A nanobody against a helical face of a hemerythrin-like protein

The surface covered by this nanobody lay across helices of a hemerythrin-like domain-containing protein from Chloroflexota. It combined a stretch of nonpolar side chains with acidic glutamates and a basic arginine and lysine. All structures and binding effects described here were computed estimates, and only experiments could confirm them.

Target sequence: MKEAMLDLINQILAEHAMVRQNTDDLEKTAHDVDLASQLEAAKGKVAHGEIPHQSVISDLNAVMAKFEGRLKVHFDREEALLKDALNRPEGQMYASAIEVLRVEHAELMSRIAQLREKIAEINAPELTPEARRNKAEALRIFLAQTRSILEDHADRETLLFEKIRNMLSVK

Starting nanobody sequence: QVQLQESGGGLVQPGGSLRLSCAASGSTFSFYVMGWYRQAPGKQRELVAAITSHGFAVYADSVKGRFTISRDNAKNTVYLQMNSLKPEDTAVYYCTAYTSGERLMYWGQGTQVTVSS

Backbone model:
């Protein structure tokens, strides 16, 4: 149904703002962990047996889980829309662009898996404060790169969905 | 506007190798997702390999382990190393560039690859 596809497109485009906000929340929390780890490293070695800044790391895990879940649902909805567009004769002209967007989804999901691994590394109890600081910094840098990739993807996707929406509206 | 020029195609025996090159001109290559598509006679075009601007590569199942896509952003060039070639790899190979600009997809003119004894 054409109206159903138009409604889905509008919903997906609105979800881009929520995905950006979830990414902002994740970056803020990763920054808090980086700052906490920098302070820990600056104090030098102290008696161990405790994972420092556990509440900040716990917050990071929670925000990461929310981000991953929402991003996966968002991509699944986008791919369902794109599949429906290809089932229409006028949508076949976008087939190659649609394939590229799916490649970009695969890249982002690979980076999500790597983000989870990097967060788990920071939480390892045997790390020295300096090692934890280095991993927290690496996580923040990796996340910033991932956000940039996600934003570039969202921009290209918006252009494609706008073209599909216009195609459906002309008829 | 991006212009794409493929080279490196030709006739090769089964089991042989070819390296395709695609030179891009006109615009900022480093922001594009680059790809290789192929079309055999009587068949639809299919994605063979793609590489994102960040170096993430994907492959069609039929070429995994035999083909390698790479890019050199300094030379504005994307490559497809094709090893262990089979007769079913015979096709016209097209270089592509995906952009968020006014055009979503740019296509080269194509280069013929023929695998025959």
């Amino acid at each position: 149904m054409k109206e159903a596809m138009l409604d889905l497109i509008n919903q997906i485009l609105a979800e881009h703002a929520m995905v950006r906000q979830n990414t902002d929340d994740l970056e803020k929390t990763a920054h808090d962990v980086d700052l906490a780890s920098q302070l820990e490293a600056a104090k030098g070695k102290v008696a161990h047996g405790e994972i420092p800044h556990q509440s900040v790391i716990s917050d990071l895990n929670a925000v990461m889980a929310k981000f991953e879940g929402r991003l996966k649902v968002h991509f699944d909805r986008e791919e369902a829309l794109l599949k429906d567009a290809l089932n229409r004769p006028e949508g076949q002209m976008y087939a190659s662009a649609i394939e590229v967007l799916r490649v970009e989804h695969a890249e982002l999901m690979s980076r999500i898996a790597q983000l989870r691994e990097k967060i788990a590394e920071i939480n390892a109890p045997e790390l020295t404060p300096e090692a934890r600081r280095n991993k927290a910094e690496a996580l923040r840098i990796f996340l910033a790169q991932t956000r940039s990739i996600l934003e570039d993807h969202a921009d290209r996707e918006t252009l494609l969905f706008e073209k599909i929406r216009n195609m459906l509206s002309v008829k | 506007q991006v212009q794409l020029q493929e080279s490196g195609g030709g006739l090769v025996q089964p089991g042989g190798s070819l390296r395709l090159s695609c030179a891009a001109s006109g615009s900022t290559f480093s922001f594009y997702v680059m790809g290789w598509y192929r079309q055999a006679p009587g068949k639809q075009r299919e994605l063979v390999a793609a590489i994102t601007s960040h170096g993430f590569a994907v492959y069609a199942d039929s070429v995994k382990g035999r083909f390698t896509i790479s890019r050199d952003n300094a030379k504005n060039t994307v490559y497809l190393q094709m090893n262990s070639l089979k007769p079913e790899d015979t096709a016209v190979y097209y270089c592509t560039a995906y952009t968020s600009g006014e055009r979503l997809m740019y296509w080269g003119q194509g280069t013929q690859v023929t695998v025959s004894s």

Residues are numbered sequentially along each chain, not by an antibody scheme. In the starting model, the binder's CDR1 rested V33 on target V100 and E104. In CDR2, T52 and H54 hydrogen-bonded to target E107, with F56 and V58 packed nearby. Framework Y37 hydrogen-bonded to target E99, and CDR3 reached from target S96 to R156 and K163. Each mutant carried two swaps in the binder and was compared with the best design so far.

The first mutant combined Y98W and G101M in CDR3. According to the prediction, it bound far worse than the starting design. Binder Y98 had lain against target A97, V100, L101 and R156, while G101 only grazed target L159. The mutant had no reliable modelled placement on the target. Both swaps added bulk, so crowding was a plausible cause.

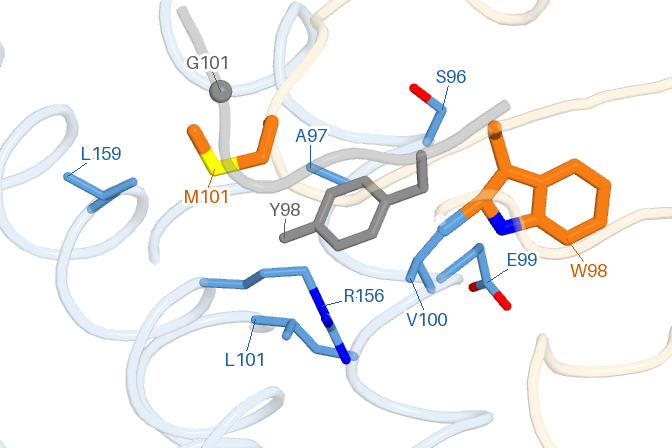
Y98W and G101M near target V100, R156 and L159, with old side chains gray, new ones orange and target residues blue. These views use one predicted model apiece and draw its polar contacts as dashes; the discussion ignores those that don't recur across predictions.

The next mutant, S53I in CDR2 with S100Y in CDR3, was predicted to bind better. The binder shifted on the target, although position 53 made no lasting contact as either residue. Binder Y100 lay against target R156, as serine had, and its ring may have offered the arginine a broader surface. Both swaps were kept. In the new pose, binder L104 had left the target and Y98 touched only target V100.

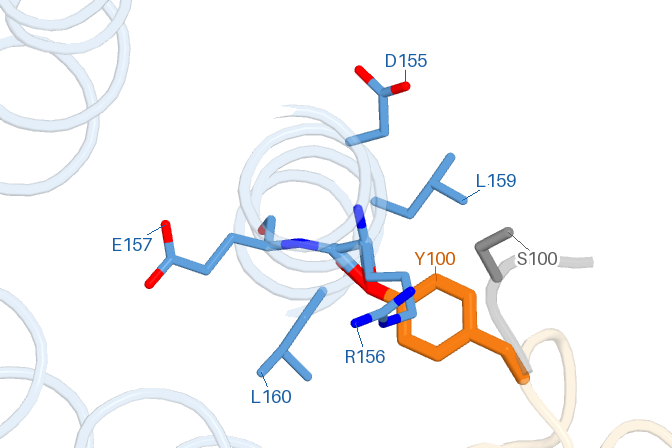
S100Y near target R156, L159 and L160.

The CDR3 pair L104R and M105I was worth a look because it greatly impaired predicted binding. Binder L104 had no regular partner, while M105 rested on target S96. No dependable pose remained. The new charge or the stiffer, branched isoleucine may have disturbed the loop.

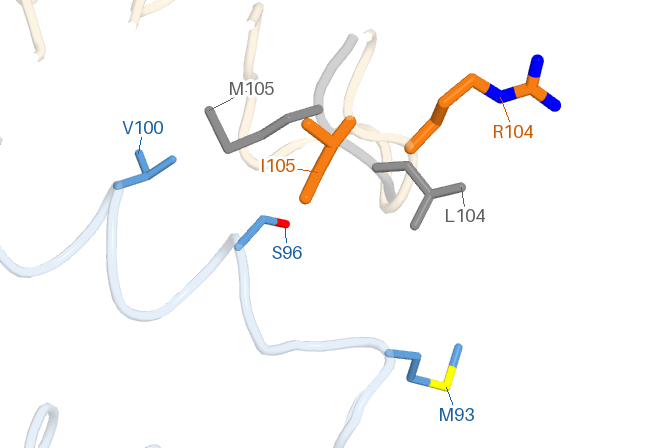
L104R and M105I near target M93, S96 and V100.

Swapping in Y100F and L104M left predicted binding about the same. Where binder Y100 had touched only target R156, phenylalanine also reached A97, V100, L101 and L160, and binder M104 brushed target S96. The tyrosine hydroxyl seemed dispensable at this stage, but the wider contacts brought no clear gain, and neither swap was kept.

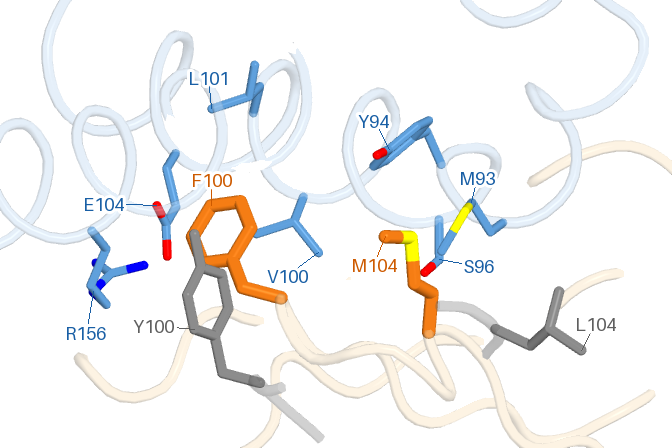
Y100F and L104M near target S96, V100 and R156, with the old binder laid onto the new pose.

The mutant with Y100S and G101A was predicted to bind worse than the best design so far. Serine still touched target R156, and binder position 101 remained clear of the target. New contacts joined binder Y98 to target S96 and binder R103 to target K163, the latter bringing two positive charges together. That repulsion or the missing ring could have explained the decline.

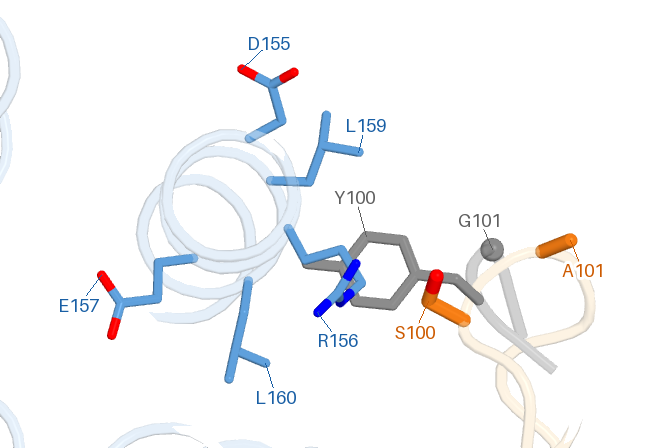
Y100S and G101A near target R156, L159 and L160.

Combining F56K and Y100Q was expected to make binding far worse. Binder F56 had covered target A106, E107 and S110, and Y100 had leaned on target R156. With both rings replaced by flexible polar chains, no convincing pose emerged. Lysine might have seemed a good match for target E107, but any such attraction was apparently insufficient.

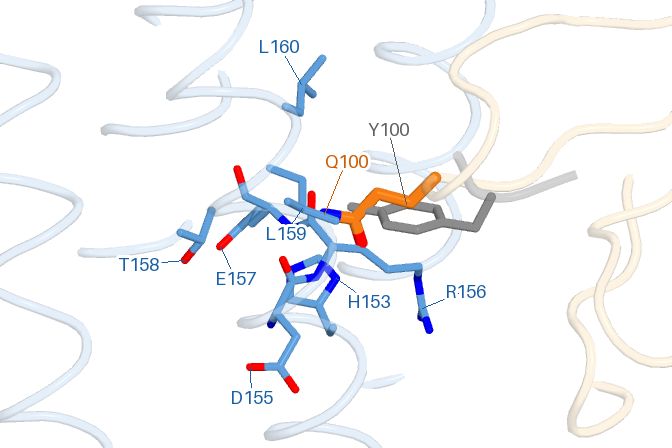
Y100Q near target R156 and L159, with the mutant laid onto the earlier design's pose.

Y98D with L104E merited attention because it sharply weakened binding in the model. Binder Y98 had packed against target V100, whereas L104 had no stable contact. The mutant could not be placed with confidence. A carboxylate is costly to bury against valine, which made position 98 a likely culprit, although the added glutamate could also have contributed.

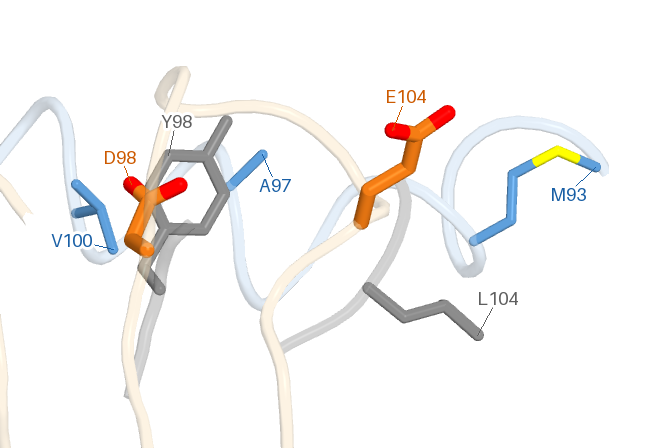
Y98D and L104E near target M93, A97 and V100.

Swapping in Y98H and Y100H left a weaker predicted binder. Binder H98 kept the contact with target V100, and added packing and a backbone hydrogen bond at target S96. Binder H100 still met target R156. The contacts alone did not explain the loss, but the smaller, more polar rings may have covered this partly nonpolar surface less well.

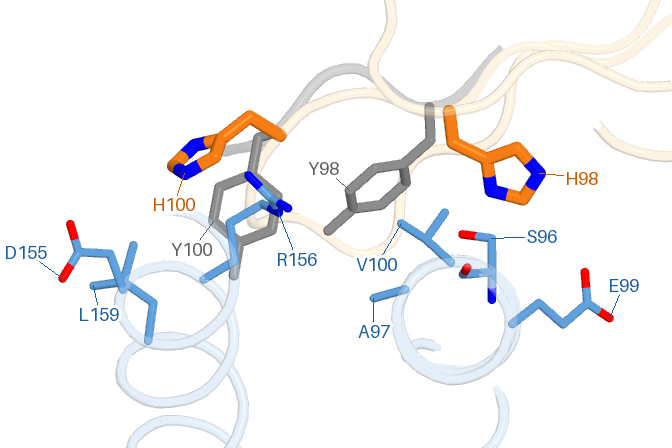
Y98H and Y100H near target S96, V100 and R156.

For T52S with Y100N, the prediction was far poorer binding. Binder T52 had both packed against and hydrogen-bonded to target E107, and Y100 had rested on target R156. No reliable pose was found. Serine retained a hydroxyl but lacked threonine's methyl group, and asparagine lacked the ring, so packing may have suffered at both sites.

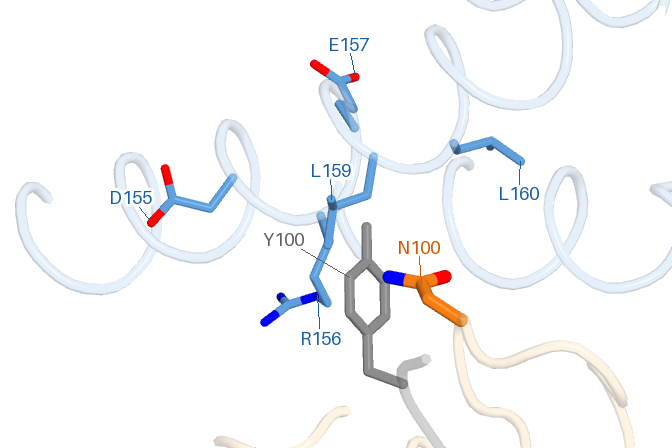
Y100N near target R156, L159 and L160.

The T52L and L104P mutant was computed to bind far worse. Leucine could not supply the hydrogen bond from binder T52 to target E107. Proline replaced a residue with no persistent target contact, but could have distorted the CDR3 backbone. Either effect might have accounted for the absence of a credible pose.

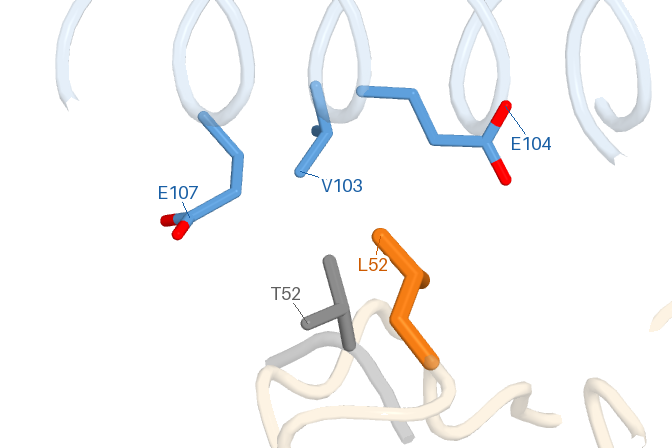
T52L near target V103, E104 and E107.

V33H with M105H deserved a look because it severely reduced predicted binding. Binder V33 had touched target V100, and M105 had touched target S96. The model no longer settled on a trustworthy arrangement. Rigid, polar rings perhaps fitted poorly where a compact valine and a pliable methionine had sat.

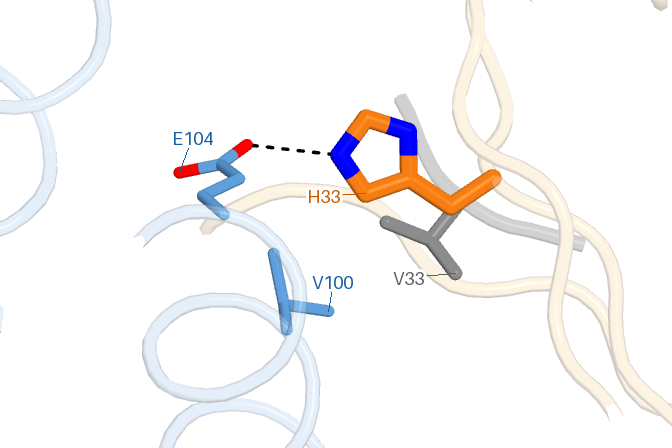
V33H near target V100 and E104.

Swapping in Y32N and H54L produced a much weaker predicted binder. Binder Y32 had only skimmed target R156, but H54 had hydrogen-bonded to target E107 and packed against both it and I149. The mutant's placement was uncertain. Leucine left the glutamate without one of its polar partners, a plausible cause that could not be separated from the CDR1 swap.

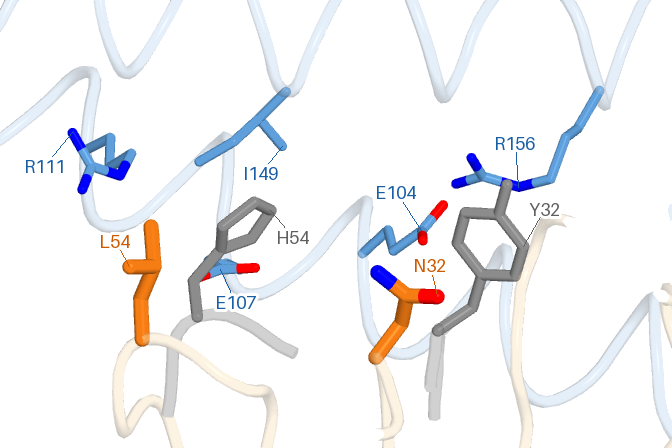
Y32N and H54L near target E107, I149 and R156.

With Y100S and L104K, predicted binding fell far below that of the best design so far. The ring against target R156 was removed, a charge replaced the non-contacting binder L104, and no dependable pose survived. Mutants with serine at binder position 100 had held a pose before, so suspicion fell on the lysine or on the combination.

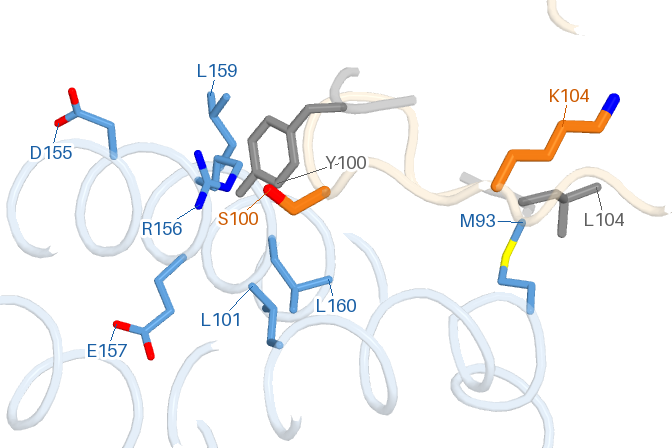
Y100S and L104K near target M93 and R156, with the mutant laid onto the earlier design's pose.

The CDR3 mutant Y98F with T99D was predicted to bind better. Binder F98 packed against target V100 as tyrosine had, and position 99 stayed out of steady contact. Elsewhere, binder Y32 gained packing on target E104, and Y37 on target E99. Losing the hydroxyl may have suited the nonpolar surface, or the aspartate may have influenced the loop's shape. Both swaps were carried forward.

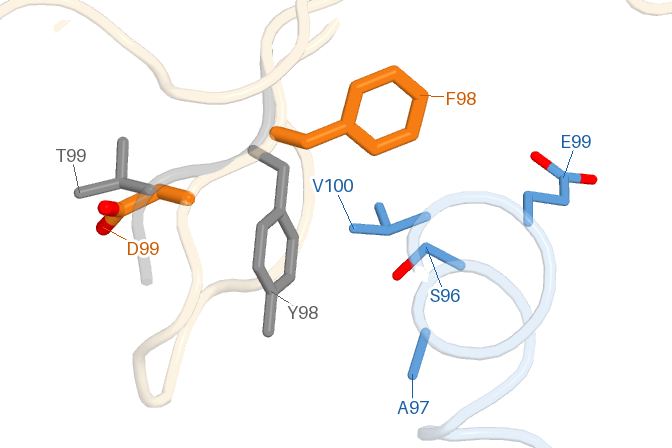
Y98F and T99D near target S96, A97 and V100.

Y32S with R103L was worth examining because it improved predicted binding. Binder Y32 had by then packed against target E104 and R156 and hydrogen-bonded to R156. Serine still touched the arginine but hydrogen-bonded to E104 instead. Binder R103 had lacked a steady partner, whereas leucine settled against target Y94, L160 and K163. Binder F98 also gained target A97, while Y37 lost its packing on target E99. Leucine plausibly helped by covering nonpolar surface and removing a positive charge near the target lysine, although its share was not isolated. Both swaps were kept.

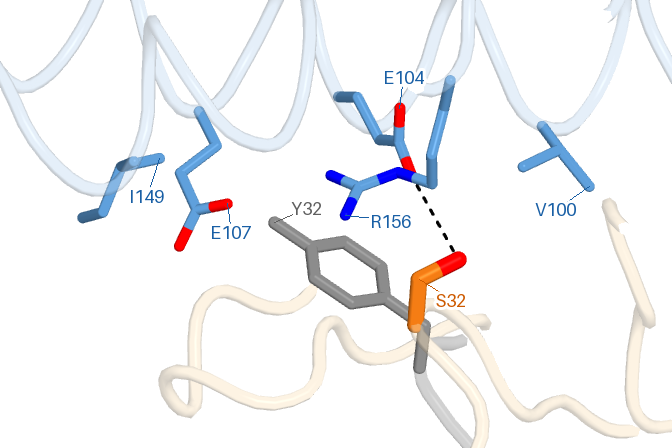
Y32S near target E104 and R156.

Swapping in S32Q and F56H left an about equally good binder in the prediction. Binder Q32 hydrogen-bonded to target R156 in place of serine's bond to E104, and still packed against the arginine. Binder H56 kept target A106 and E107 but lost S110. Another polar side chain and another flat ring thus seemed acceptable together, but were not adopted.

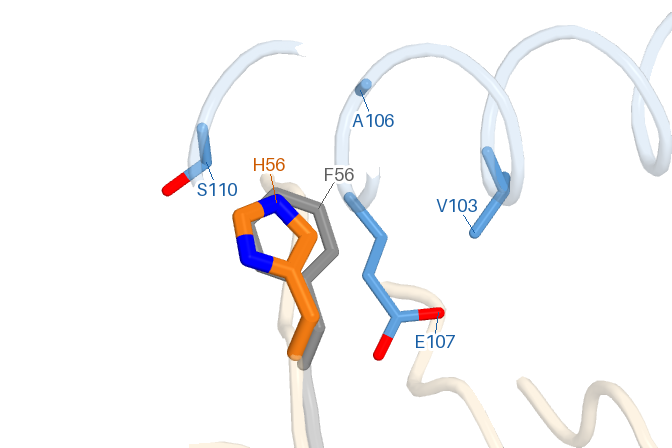
F56H near target A106, E107 and S110.

According to the prediction, H54S with Y100E bound worse. Binder S54 kept the hydrogen bond to target E107 but lost histidine's packing on E107 and I149. Binder Y100 had by then been touching target V100, E104 and R156 and hydrogen-bonding to E104, whereas glutamate met only R156, forming a salt bridge. Binder L103 gained target L159, but S32 lost its bond to target E104, V33 lost target V103, and F98 lost target S96. The salt bridge apparently could not repay these losses.

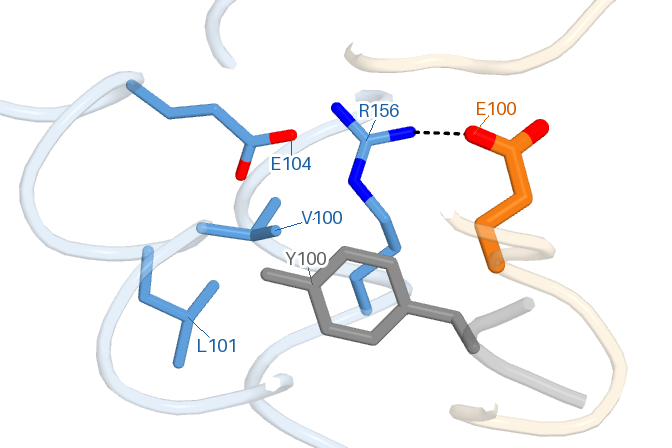
Y100E near target V100, E104 and R156.

The V33I and F56L mutant was expected to bind far worse. The binder shifted, so that position 33 moved from target V100, V103 and E104 to S96, A97 and V100, and position 56 exchanged target A106, E107 and S110 for V103. Binder Y37 gained backbone hydrogen bonds to target A95 and S96, but S32 lost its bond to target E104 and T52 lost E107 altogether. Both swaps preserved nonpolar character, which suggested that shape mattered too.

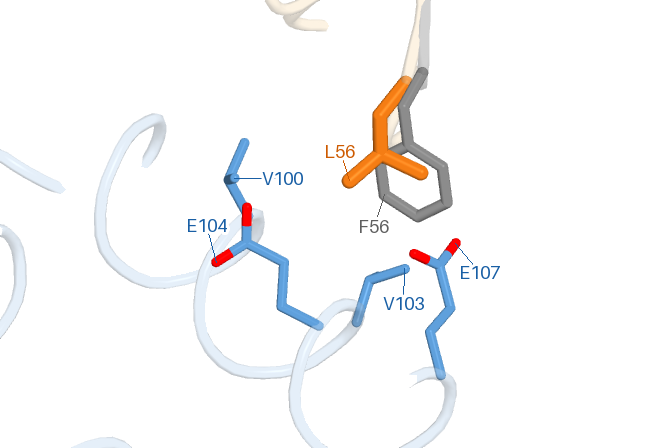
F56L near target V103 and E107, with the old binder laid onto the new pose.

The best design overall carried Y32S, S53I, Y98F, T99D, S100Y and R103L. It was predicted to bind far better than the starting nanobody, with a confidently modelled interface.

Final nanobody sequence: QVQLQESGGGLVQPGGSLRLSCAASGSTFSFSVMGWYRQAPGKQRELVAAITIHGFAVYADSVKGRFTISRDNAKNTVYLQMNSLKPEDTAVYYCTAFDYGELLMYWGQGTQVTVSS

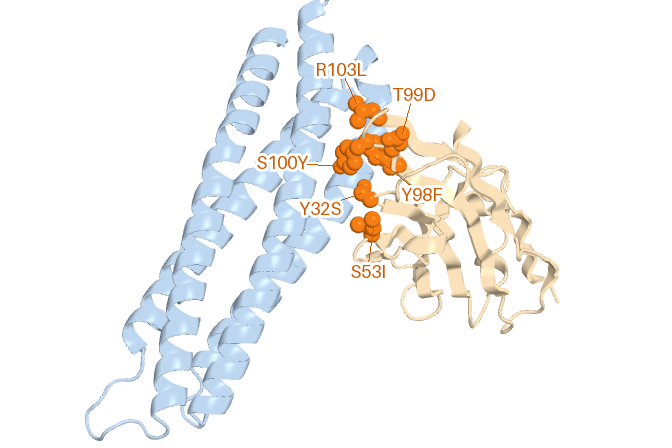
The final complex, with the target pale blue, the binder pale orange and side chains that differ from the start as orange spheres.

Because the swaps came in pairs, preferences at single positions remained inferences. On the nonpolar surface around target A97, V100 and V103, the predictions favored a compact valine at binder position 33 and phenylalanine at 98. They favored tyrosine or phenylalanine at binder position 100, against target R156, and leucine at 103, against target Y94, L160 and K163. Binder G101 added a backbone hydrogen bond to that lysine, and M105 rested on target S96.

The target's glutamates were best served by neutral hydrogen-bonding partners: binder T52 and H54 for E107, S32 and Y100 for E104, and Y37 for E99. A flat ring at binder position 56 suited the surface by target A106 and E107. The predictions argued against larger residues at binder positions 33 and 101, tryptophan or polar residues at 98, leucine at 52 or 54, loss of the ring at 56 or 100, and a charge or proline at 104. Overall, they favored close-fitting nonpolar and aromatic packing, with the hydrogen bonds to the glutamates preserved.